# Substitutions in a minibinder against an Lrp/AsnC family regulator

The target is an Lrp/AsnC family transcriptional regulator from Eubacteriales.

Target sequence: MELDHIDRQILVIMQDNARIPLQELADRVGVSRPTMHDRVKKLVQRGYISKFHTDIDPDHMGYPVLAWVGLLTEQGESAHRTLDELREIPEIEAAYVVTGHFDILVKVRAQTNSHLQRILFEKIDRVFGFQRSETMIVLSAAVEKHGLDPSLWQNAKEDERGISKSLGHPKND

Starting binder sequence: GDYYEEFKQLIQIESKEELEEFLAGSKIYAAEIEEKEERDENQERYYEFLLYNIETLKEELARR

Structure prediction before any mutation:
Amino acid sequence: MELDHIDRQILVIMQDNARIPLQELADRVGVSRPTMHDRVKKLVQRGYISKFHTDIDPDHMGYPVLAWVGLLTEQGESAHRTLDELREIPEIEAAYVVTGHFDILVKVRAQTNSHLQRILFEKIDRVFGFQRSETMIVLSAAVEKHGLDPSLWQNAKEDERGISKSLGHPKND
Amino acid sequence: GDYYEEFKQLIQIESKEELEEFLAGSKIYAAEIEEKEERDENQERYYEFLLYNIETLKEELARR
């Protein structure tokens, strides 16, 4: 079953404020509180709301250094071991198997530049199959979003009531 | 990549405070490696790099 307009309104509001009181959400969308409860429950059950979590600020936790590390690793059947060993490194926030020059792209959080170098030499360089790495320290975050921008999906099934628009493309840039 | 070139690029853009922190951390880690009874080839390369970092950071801080 596809998302309807009410479901998309719920998702837009909740993506911005997951702690919104259920009655307030119901009022804003224009449905009863029991109806809203059922809608949210179904969005979770259907997997549109996948998880509730809290983002903790790494800077406040003493981990202000962010780096991307491109890894070149041995190919073949042992690649699974490489990934298993990367999973054991707590300073790695994410690791992706990618196309292009690198085999794996790793997101690393560190307390200081010297701590970052220690992580590289004592942990990352020791991973099974390791051949070489290149480190790209993040100097600033120009764009950093969490989740899909609502403009990509909140009107994906625009209803026919928008028929006063000219025939053609939806508004986009 | 070339850890030495990456390090040299980084120190050109870091503040004095950031370089002082980098120097302090490099000294601590170098001392930890010096205390090890055994070192593998990876630890020897890391130690050499730390000594290079320390010397280079001292020179840069003195220049500023």
């Amino acid at each position: 079953m596809e998302l309807d307009h009410i479901d998309r309104q719920i998702l837009v509001i909740m993506q911005d404020n997951a702690r919104i009181p259920l009655q307030e959400l119901a009022d804003r969308v224009g449905v009863s509180r029991p109806t809203m409860h059922d809608r949210v429950k179904k969005l979770v059950q259907r997997g549109y709301i996948s998880k509730f979590h809290t983002d903790i600020d790494p800077d406040h936790m003493g981990y202000p250094v962010l780096a991307w590390v491109g890894l070149l690793t041995e190919q073949g059947e042992s690649a699974h071991r490489t990934l298993d060993e990367l999973r054991e490194i707590p300073e790695i926030e994410a690791a992706y198997v990618v196309t292009g020059h690198f085999d794996i792209l790793v997101k690393v959080r560190a307390q200081t530049n010297s701590h970052l170098q220690r992580i590289l030499f004592e942990k990352i360089d020791r991973v099974f199959g390791f051949q070489r790495s290149e480190t790209m320290i993040v100097l600033s975050a120009a764009v950093e979003k969490h989740g899909l921008d609502p403009s990509l999906w909140q009107n994906a099934k625009e209803d026919e009531r928008g028929i006063s628009k000219s025939l053609g493309h939806p508004k986009n840039d | 990549g070339d850890y030495y070139e990456e390090f040299k690029q980084l120190i050109q853009i870091e503040s004095k405070e950031e370089l002082e922190e980098f120097l302090a951390g490099s000294k601590i880690y170098a001392a930890e490696i010096e205390e090890k009874e055994e070192r593998d080839e990876n630890q020897e390369r890391y130690y050499e790099f730390l000594l290079y970092n320390i010397e280079t950071l001292k020179e840069e801080l003195a220049r500023r």

Every structure here is computed, and every statement about binding rests on prediction rather than measurement.

Design 1. F22Y and N42H together are predicted to diminish binding relative to the starting binder, which remains the template (the best design so far). In binder helix 2, Tyr22 keeps the phenylalanine's packing against target Asn113, Ser114 and Gln117 and adds a hydrogen bond to Gln117. In helix 3, His42 still lies against target Arg126 and now also meets Asp125, hydrogen bonding to its backbone. These added contacts do not explain the setback.

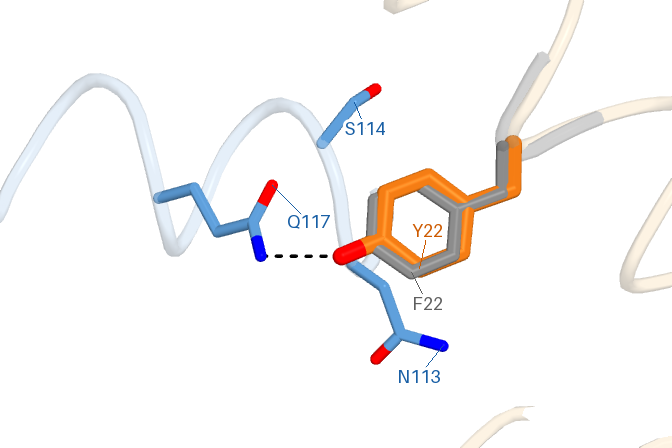
F22Y beside target Asn113, Ser114 and Gln117, with the old side chain gray, the new one orange and target residues blue. These views use one predicted model apiece and draw its polar contacts as dashes; some don't hold up in repeat predictions, and the text doesn't count them.

Design 2. Y3H with F22H is expected to enhance affinity, and this design becomes the template. In binder helix 1, His3 preserves the tyrosine's packing on target Leu120 and Phe121 and its hydrogen bond to Asp125, but loses the one to Ser133. His22 stays against target Asn113 and Ser114 and trades packing on Gln117 for a hydrogen bond. A compact polar ring may suit those polar neighbors, although either substitution could account for the gain.

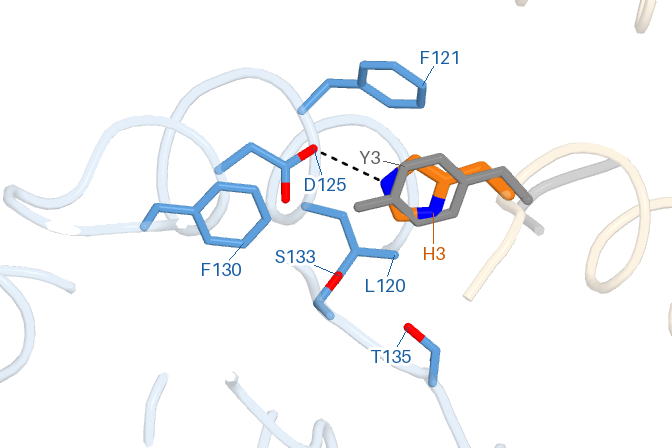
Y3H with target Leu120, Phe121, Asp125, Phe130, Ser133 and Thr135.

Design 3. N42Y is predicted to destabilize the complex severely, so the template stays. Binder Asn42 rests against target Arg126, but the tyrosine variant cannot be placed reliably on the target. With no trustworthy new contacts to inspect, the cause is unclear.

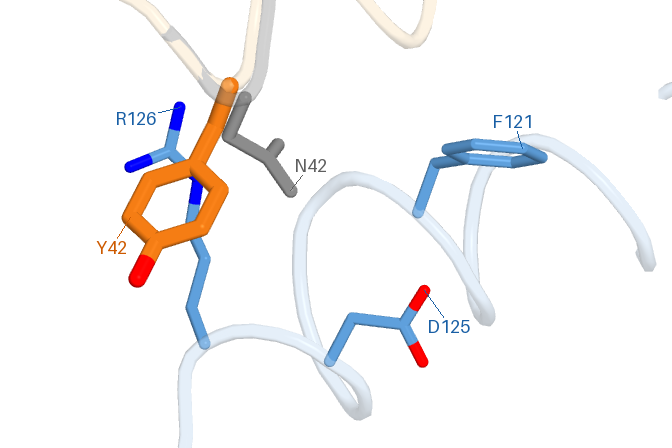
N42Y overlaid on the template's pose, near target Phe121, Asp125 and Arg126.

Design 4. The pair L10Y and Y46Q comes out far behind in the prediction and is dropped. In the template, Leu10 of helix 1 packs against target Asn113 and Ile137, while Tyr46 of helix 3 covers target Arg118, Phe121 and Glu122. The variant has no dependable binding pose. Tyrosine may crowd the leucine's site, or glutamine may fail to replace a broad aromatic surface.

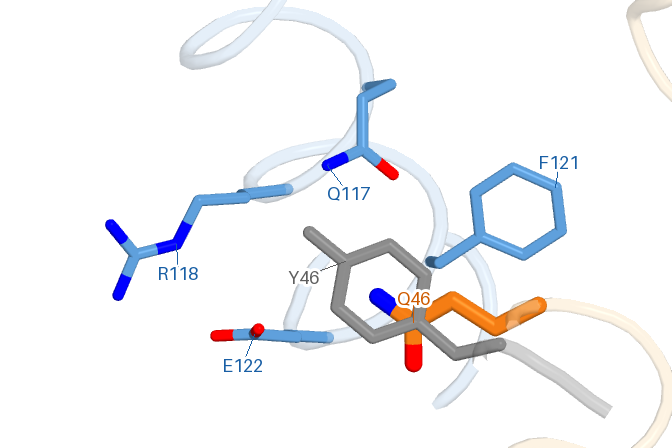
Y46Q with target Gln117, Arg118, Phe121 and Glu122.

Design 5. D2N is predicted to be tolerated, with essentially no change, and the template keeps Asp2. Neither side chain makes a lasting contact with the target from this loop position, which probably explains why removing the charge matters so little.

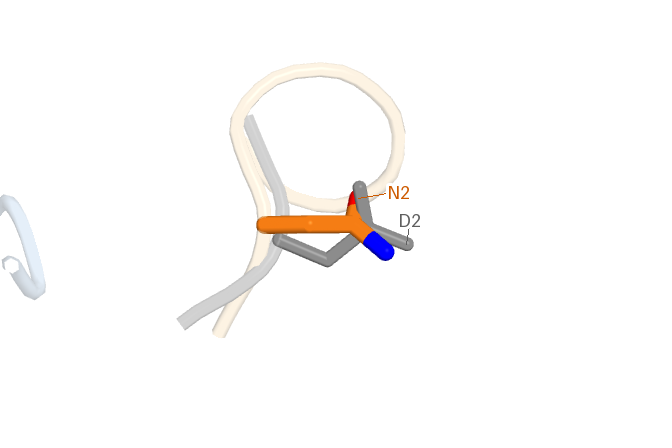
D2N, with no target residue close enough to be drawn.

Design 6. E32D is expected to reduce affinity sharply and is not kept. Glu32 in binder helix 2 forms a salt bridge with target Arg118, whereas the aspartate variant yields no convincing complex. Aspartate has the same charge but is one methylene shorter and less favorable in a helix. This lone substitution suggests that reach or helix stability matters here, beyond charge.

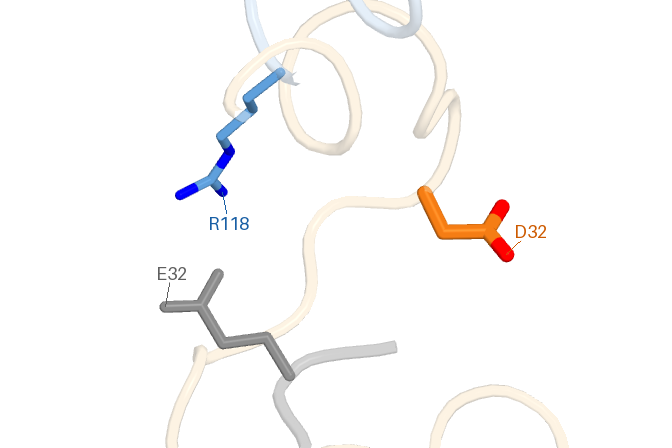
E32D overlaid on the template's pose, beside target Arg118.

Design 7. Combining S26D with Y46F is predicted to be very damaging, and the template is unchanged. Ser26 in binder helix 2 only grazes target Ser114, and Tyr46 lies across target Arg118, Phe121 and Glu122. The variant's placement is too uncertain to show new contacts. A carboxylate at the interface margin could be costly to shield from water, but its effect cannot be separated from that of losing the tyrosine hydroxyl.

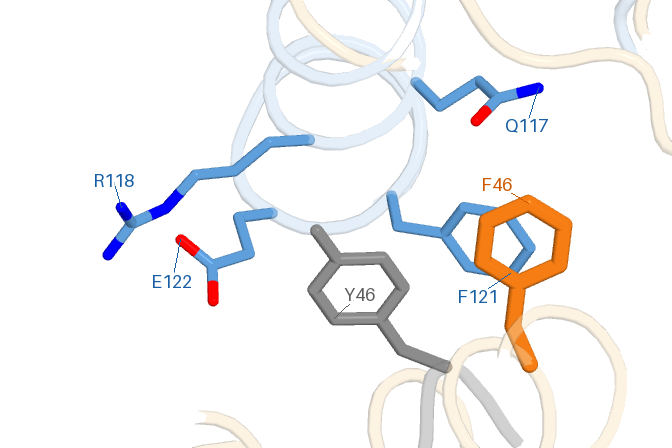
Y46F overlaid on the template's pose, among target Gln117, Arg118, Phe121 and Glu122.

Design 8. E32L plus F49K is predicted to diminish binding greatly, so neither is carried forward. Leucine cannot form Glu32's salt bridge to target Arg118. Lysine puts a flexible, charged chain where Phe49 of binder helix 3 packs against target Gln117 and Phe121. No reliable pose emerges, and either change could plausibly be responsible.

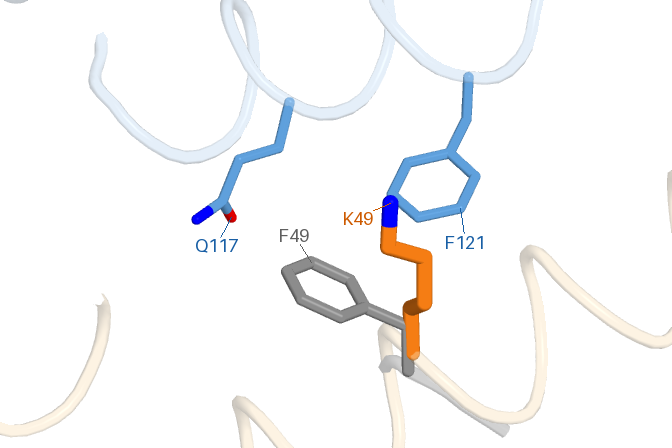
F49K overlaid on the template's pose, near target Gln117 and Phe121.

Design 9. I13Y is predicted to boost binding and joins the template. Both isoleucine and tyrosine at this helix 1 position pack against Leu139 in a target loop. The partner is unchanged, so the benefit may come from a flat ring fitting the leucine better while its hydroxyl remains compatible with water. Here the gain can be assigned to a single substitution.

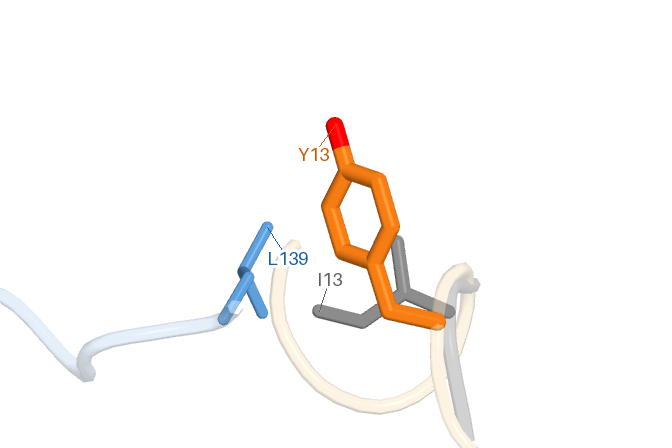
I13Y beside target Leu139.

Design 10. With E6Q and Y13W, the binder comes out far behind in the prediction, and the template stands. Glu6 in binder helix 1 packs along target strand residues Glu134 and Thr135 and hydrogen bonds to the Thr135 backbone. Gln6 retains only the packing on Thr135. Trp13 still meets target Leu139, with no new partner for its extra bulk. The lost strand contacts, the larger ring or both may be at fault.

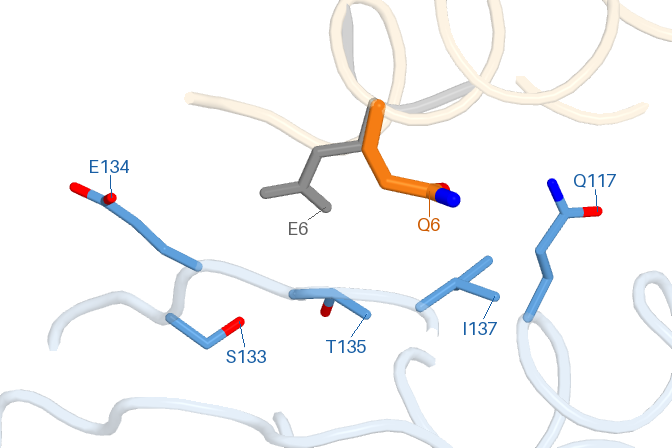
E6Q with target Gln117, Ser133, Glu134, Thr135 and Ile137.

Design 11. E14M and H22F are predicted to destabilize the complex strongly and are discarded. Glu14, in a binder loop, hydrogen bonds to target Asn113, which methionine merely brushes. The restored Phe22 packs on target Asn113, Ser114 and Gln117 and makes a backbone hydrogen bond to Ser114, but lacks the histidine's bond to Gln117. Elsewhere, binder Phe7 gains packing on target Leu116, Gln117 and Leu120. Meanwhile, binder Glu21 and Tyr29 lose touch with target Thr112 and His115, respectively, and binder Asn53 loses its hydrogen bond to Gln117. The binder appears to shift, and the new packing seems a poor exchange for the polar contacts.

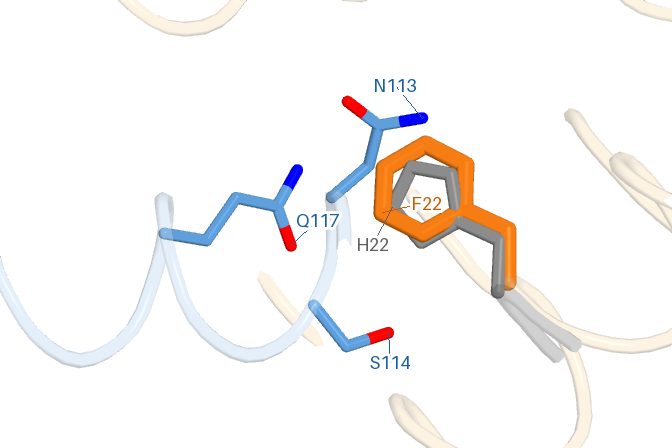
H22F with target Asn113, Ser114 and Gln117.

Design 12. A large reduction in affinity is expected from E6M with F7L, and the template is retained. Methionine cannot reproduce Glu6's hydrogen bond to the backbone of target Thr135. Binder Phe7 makes only slight contact with target Gln117, though its ring could help support the binder's own fold. The variant settles into no credible pose, leaving both explanations open.

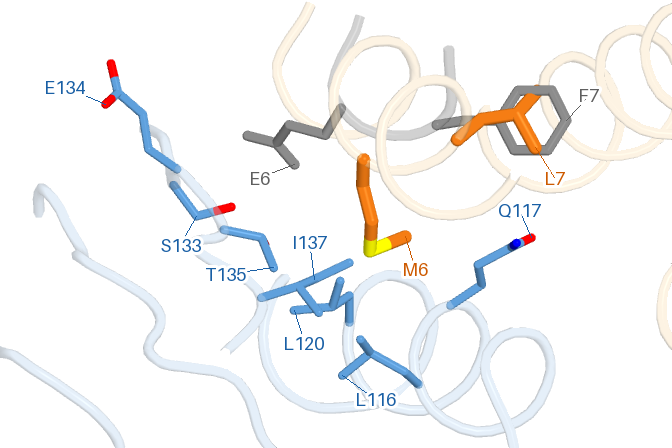
E6M and F7L near target Leu116, Gln117, Leu120, Ser133, Glu134, Thr135 and Ile137.

Design 13. E6N and L10M come out about level with the template in the prediction and are not adopted. Met10 keeps the leucine's contacts with target Asn113 and Ile137, as a flexible hydrophobic chain of similar size might. Asn6 packs on target Thr135 but gives up Glu134 and the backbone hydrogen bond. Unless methionine compensates, that bond is dispensable, so its loss alone may not explain designs 10 and 12.

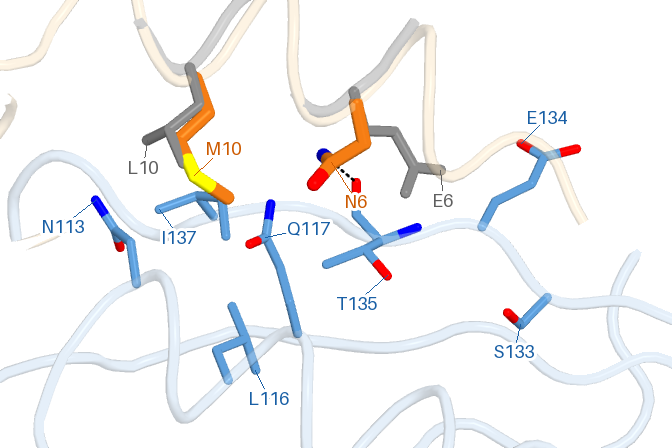
L10M and E6N near target Asn113, Leu116, Gln117, Ser133, Glu134, Thr135 and Ile137.

Design 14. F7L paired with F49P is predicted to be highly damaging and is set aside. The variant cannot be positioned with confidence. Proline removes the ring that rests on target Gln117 and Phe121, and it probably disrupts binder helix 3 because it lacks a backbone amide hydrogen. Still, F7L also appears in design 12, so the change at this peripheral contact cannot be presumed harmless.

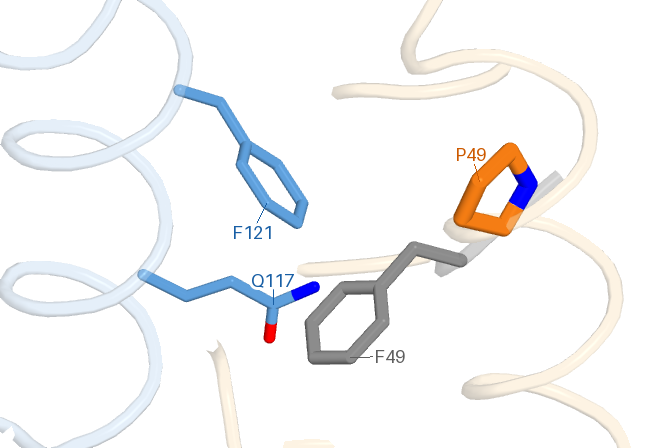
F49P with target Gln117 and Phe121.

Design 15. Q43M is predicted to diminish binding drastically, leaving the template as it is. Gln43 in binder helix 3 just skims target Arg126, and the methionine variant has no well-defined pose. A polar side chain may be preferable beside this charged residue, but so faint a contact does not explain so large an effect.

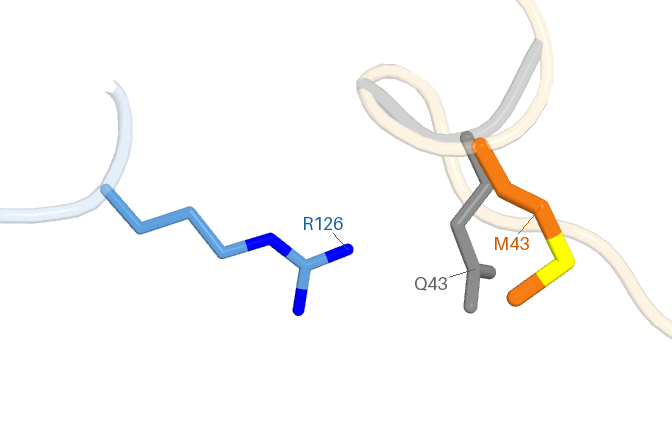
Q43M beside target Arg126.

Design 16. Together, N42Y and Y46F are predicted to be advantageous, and both enter the template. Tyr42 packs against target Asp125 as well as Arg126. Phe46 keeps target Arg118, Phe121 and Glu122 and adds Gln117, while binder Arg45 gains contact with Phe121. Helix 3 thus seems to sit more fully against the target. Yet N42Y alone in design 3, and Y46F with S26D in design 7, both fall far behind in the prediction. Removing the hydroxyl at position 46 may let the two rings settle together, although this template also differs in carrying Tyr13. The credit belongs to the pair in this background.

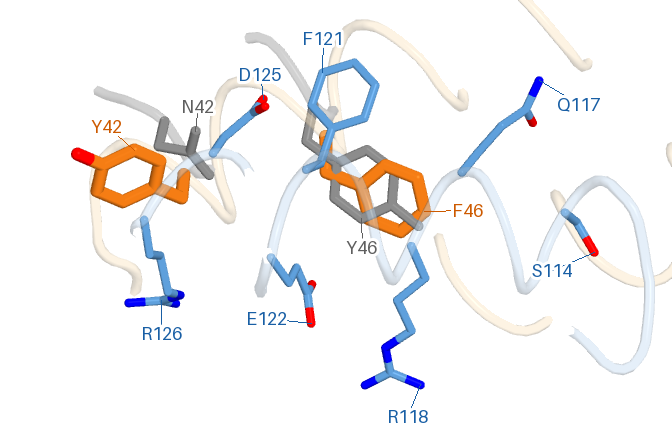
Y46F and N42Y with target Ser114, Gln117, Arg118, Phe121, Glu122, Asp125 and Arg126.

Design 17. G25N leaves predicted binding much the same, and the template keeps glycine. Gly25 in binder helix 2 lightly touches target Ser114, and asparagine extends that faint contact to Thr112. Binder Glu21 and His22 lose their packing on target Thr112 and Asn113, respectively, so small gains and losses may cancel.

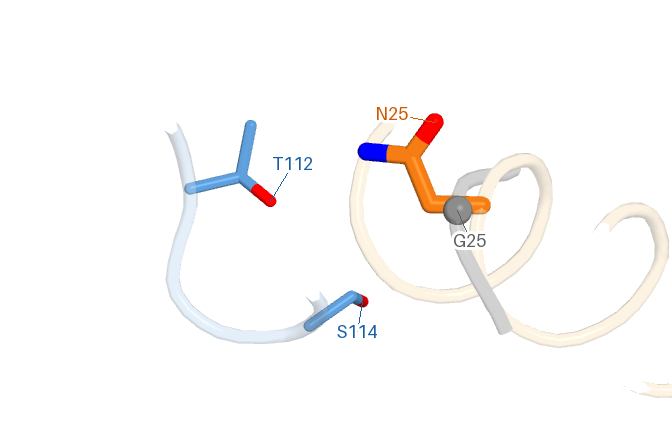
G25N beside target Thr112 and Ser114.

The best design overall is design 16, which carries Y3H, I13Y, F22H, N42Y and Y46F. It comes out far ahead of the starting binder in the prediction, with a confidently modeled interface.

Final binder sequence: GDHYEEFKQLIQYESKEELEEHLAGSKIYAAEIEEKEERDEYQERFYEFLLYNIETLKEELARR

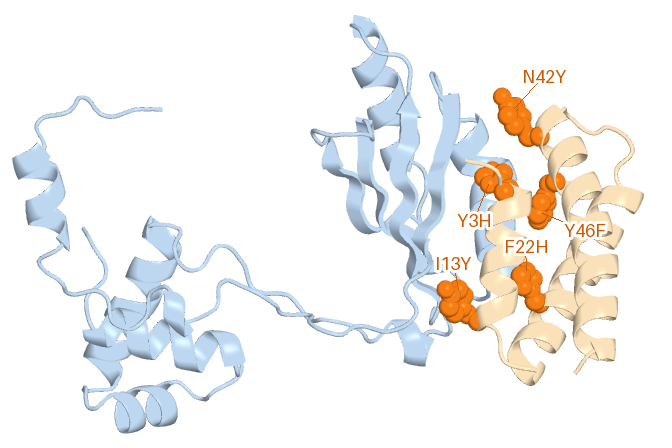
The whole final complex, with the target pale blue, the binder pale orange and side chains that differ from the start shown as orange spheres.

The predictions favor a binder that lays rings along the target's helical surface from Asn113 to Arg126. Binder His3, Phe46 and Phe49 gather around target Phe121, with Arg45 alongside. Binder Tyr29 covers target Ser114, His115 and Arg118, and Tyr42, when paired with Phe46, covers Asp125 and Arg126. Toward target Ile137 and Leu139, the predictions favor leucine or a similar hydrophobic chain at binder position 10 and tyrosine at 13.

Polar contacts surround this packing. The clearest predicted preference is for glutamate over aspartate at binder position 32, opposite target Arg118. The favored design also pairs binder Asp40 with target Arg126, His3 with Asp125, Glu14 with Asn113, and His22 and Asn53 with Gln117. Binder Gly1 and Glu6 hydrogen bond to the target strand at Ser133 and Thr135. Glu6 appears replaceable by asparagine when Met10 is present, and positions 2 and 25 accept asparagine without predicted benefit.

The predictions argue against shortening Glu32, replacing Gln43 with methionine, or introducing Tyr42 on its own. They also disfavor designs that remove the ring at binder position 7, 46 or 49, enlarge Leu10 or Tyr13 to a bulkier aromatic, put methionine at 6 or 14, or put aspartate at 26, although each of those warnings comes from paired substitutions.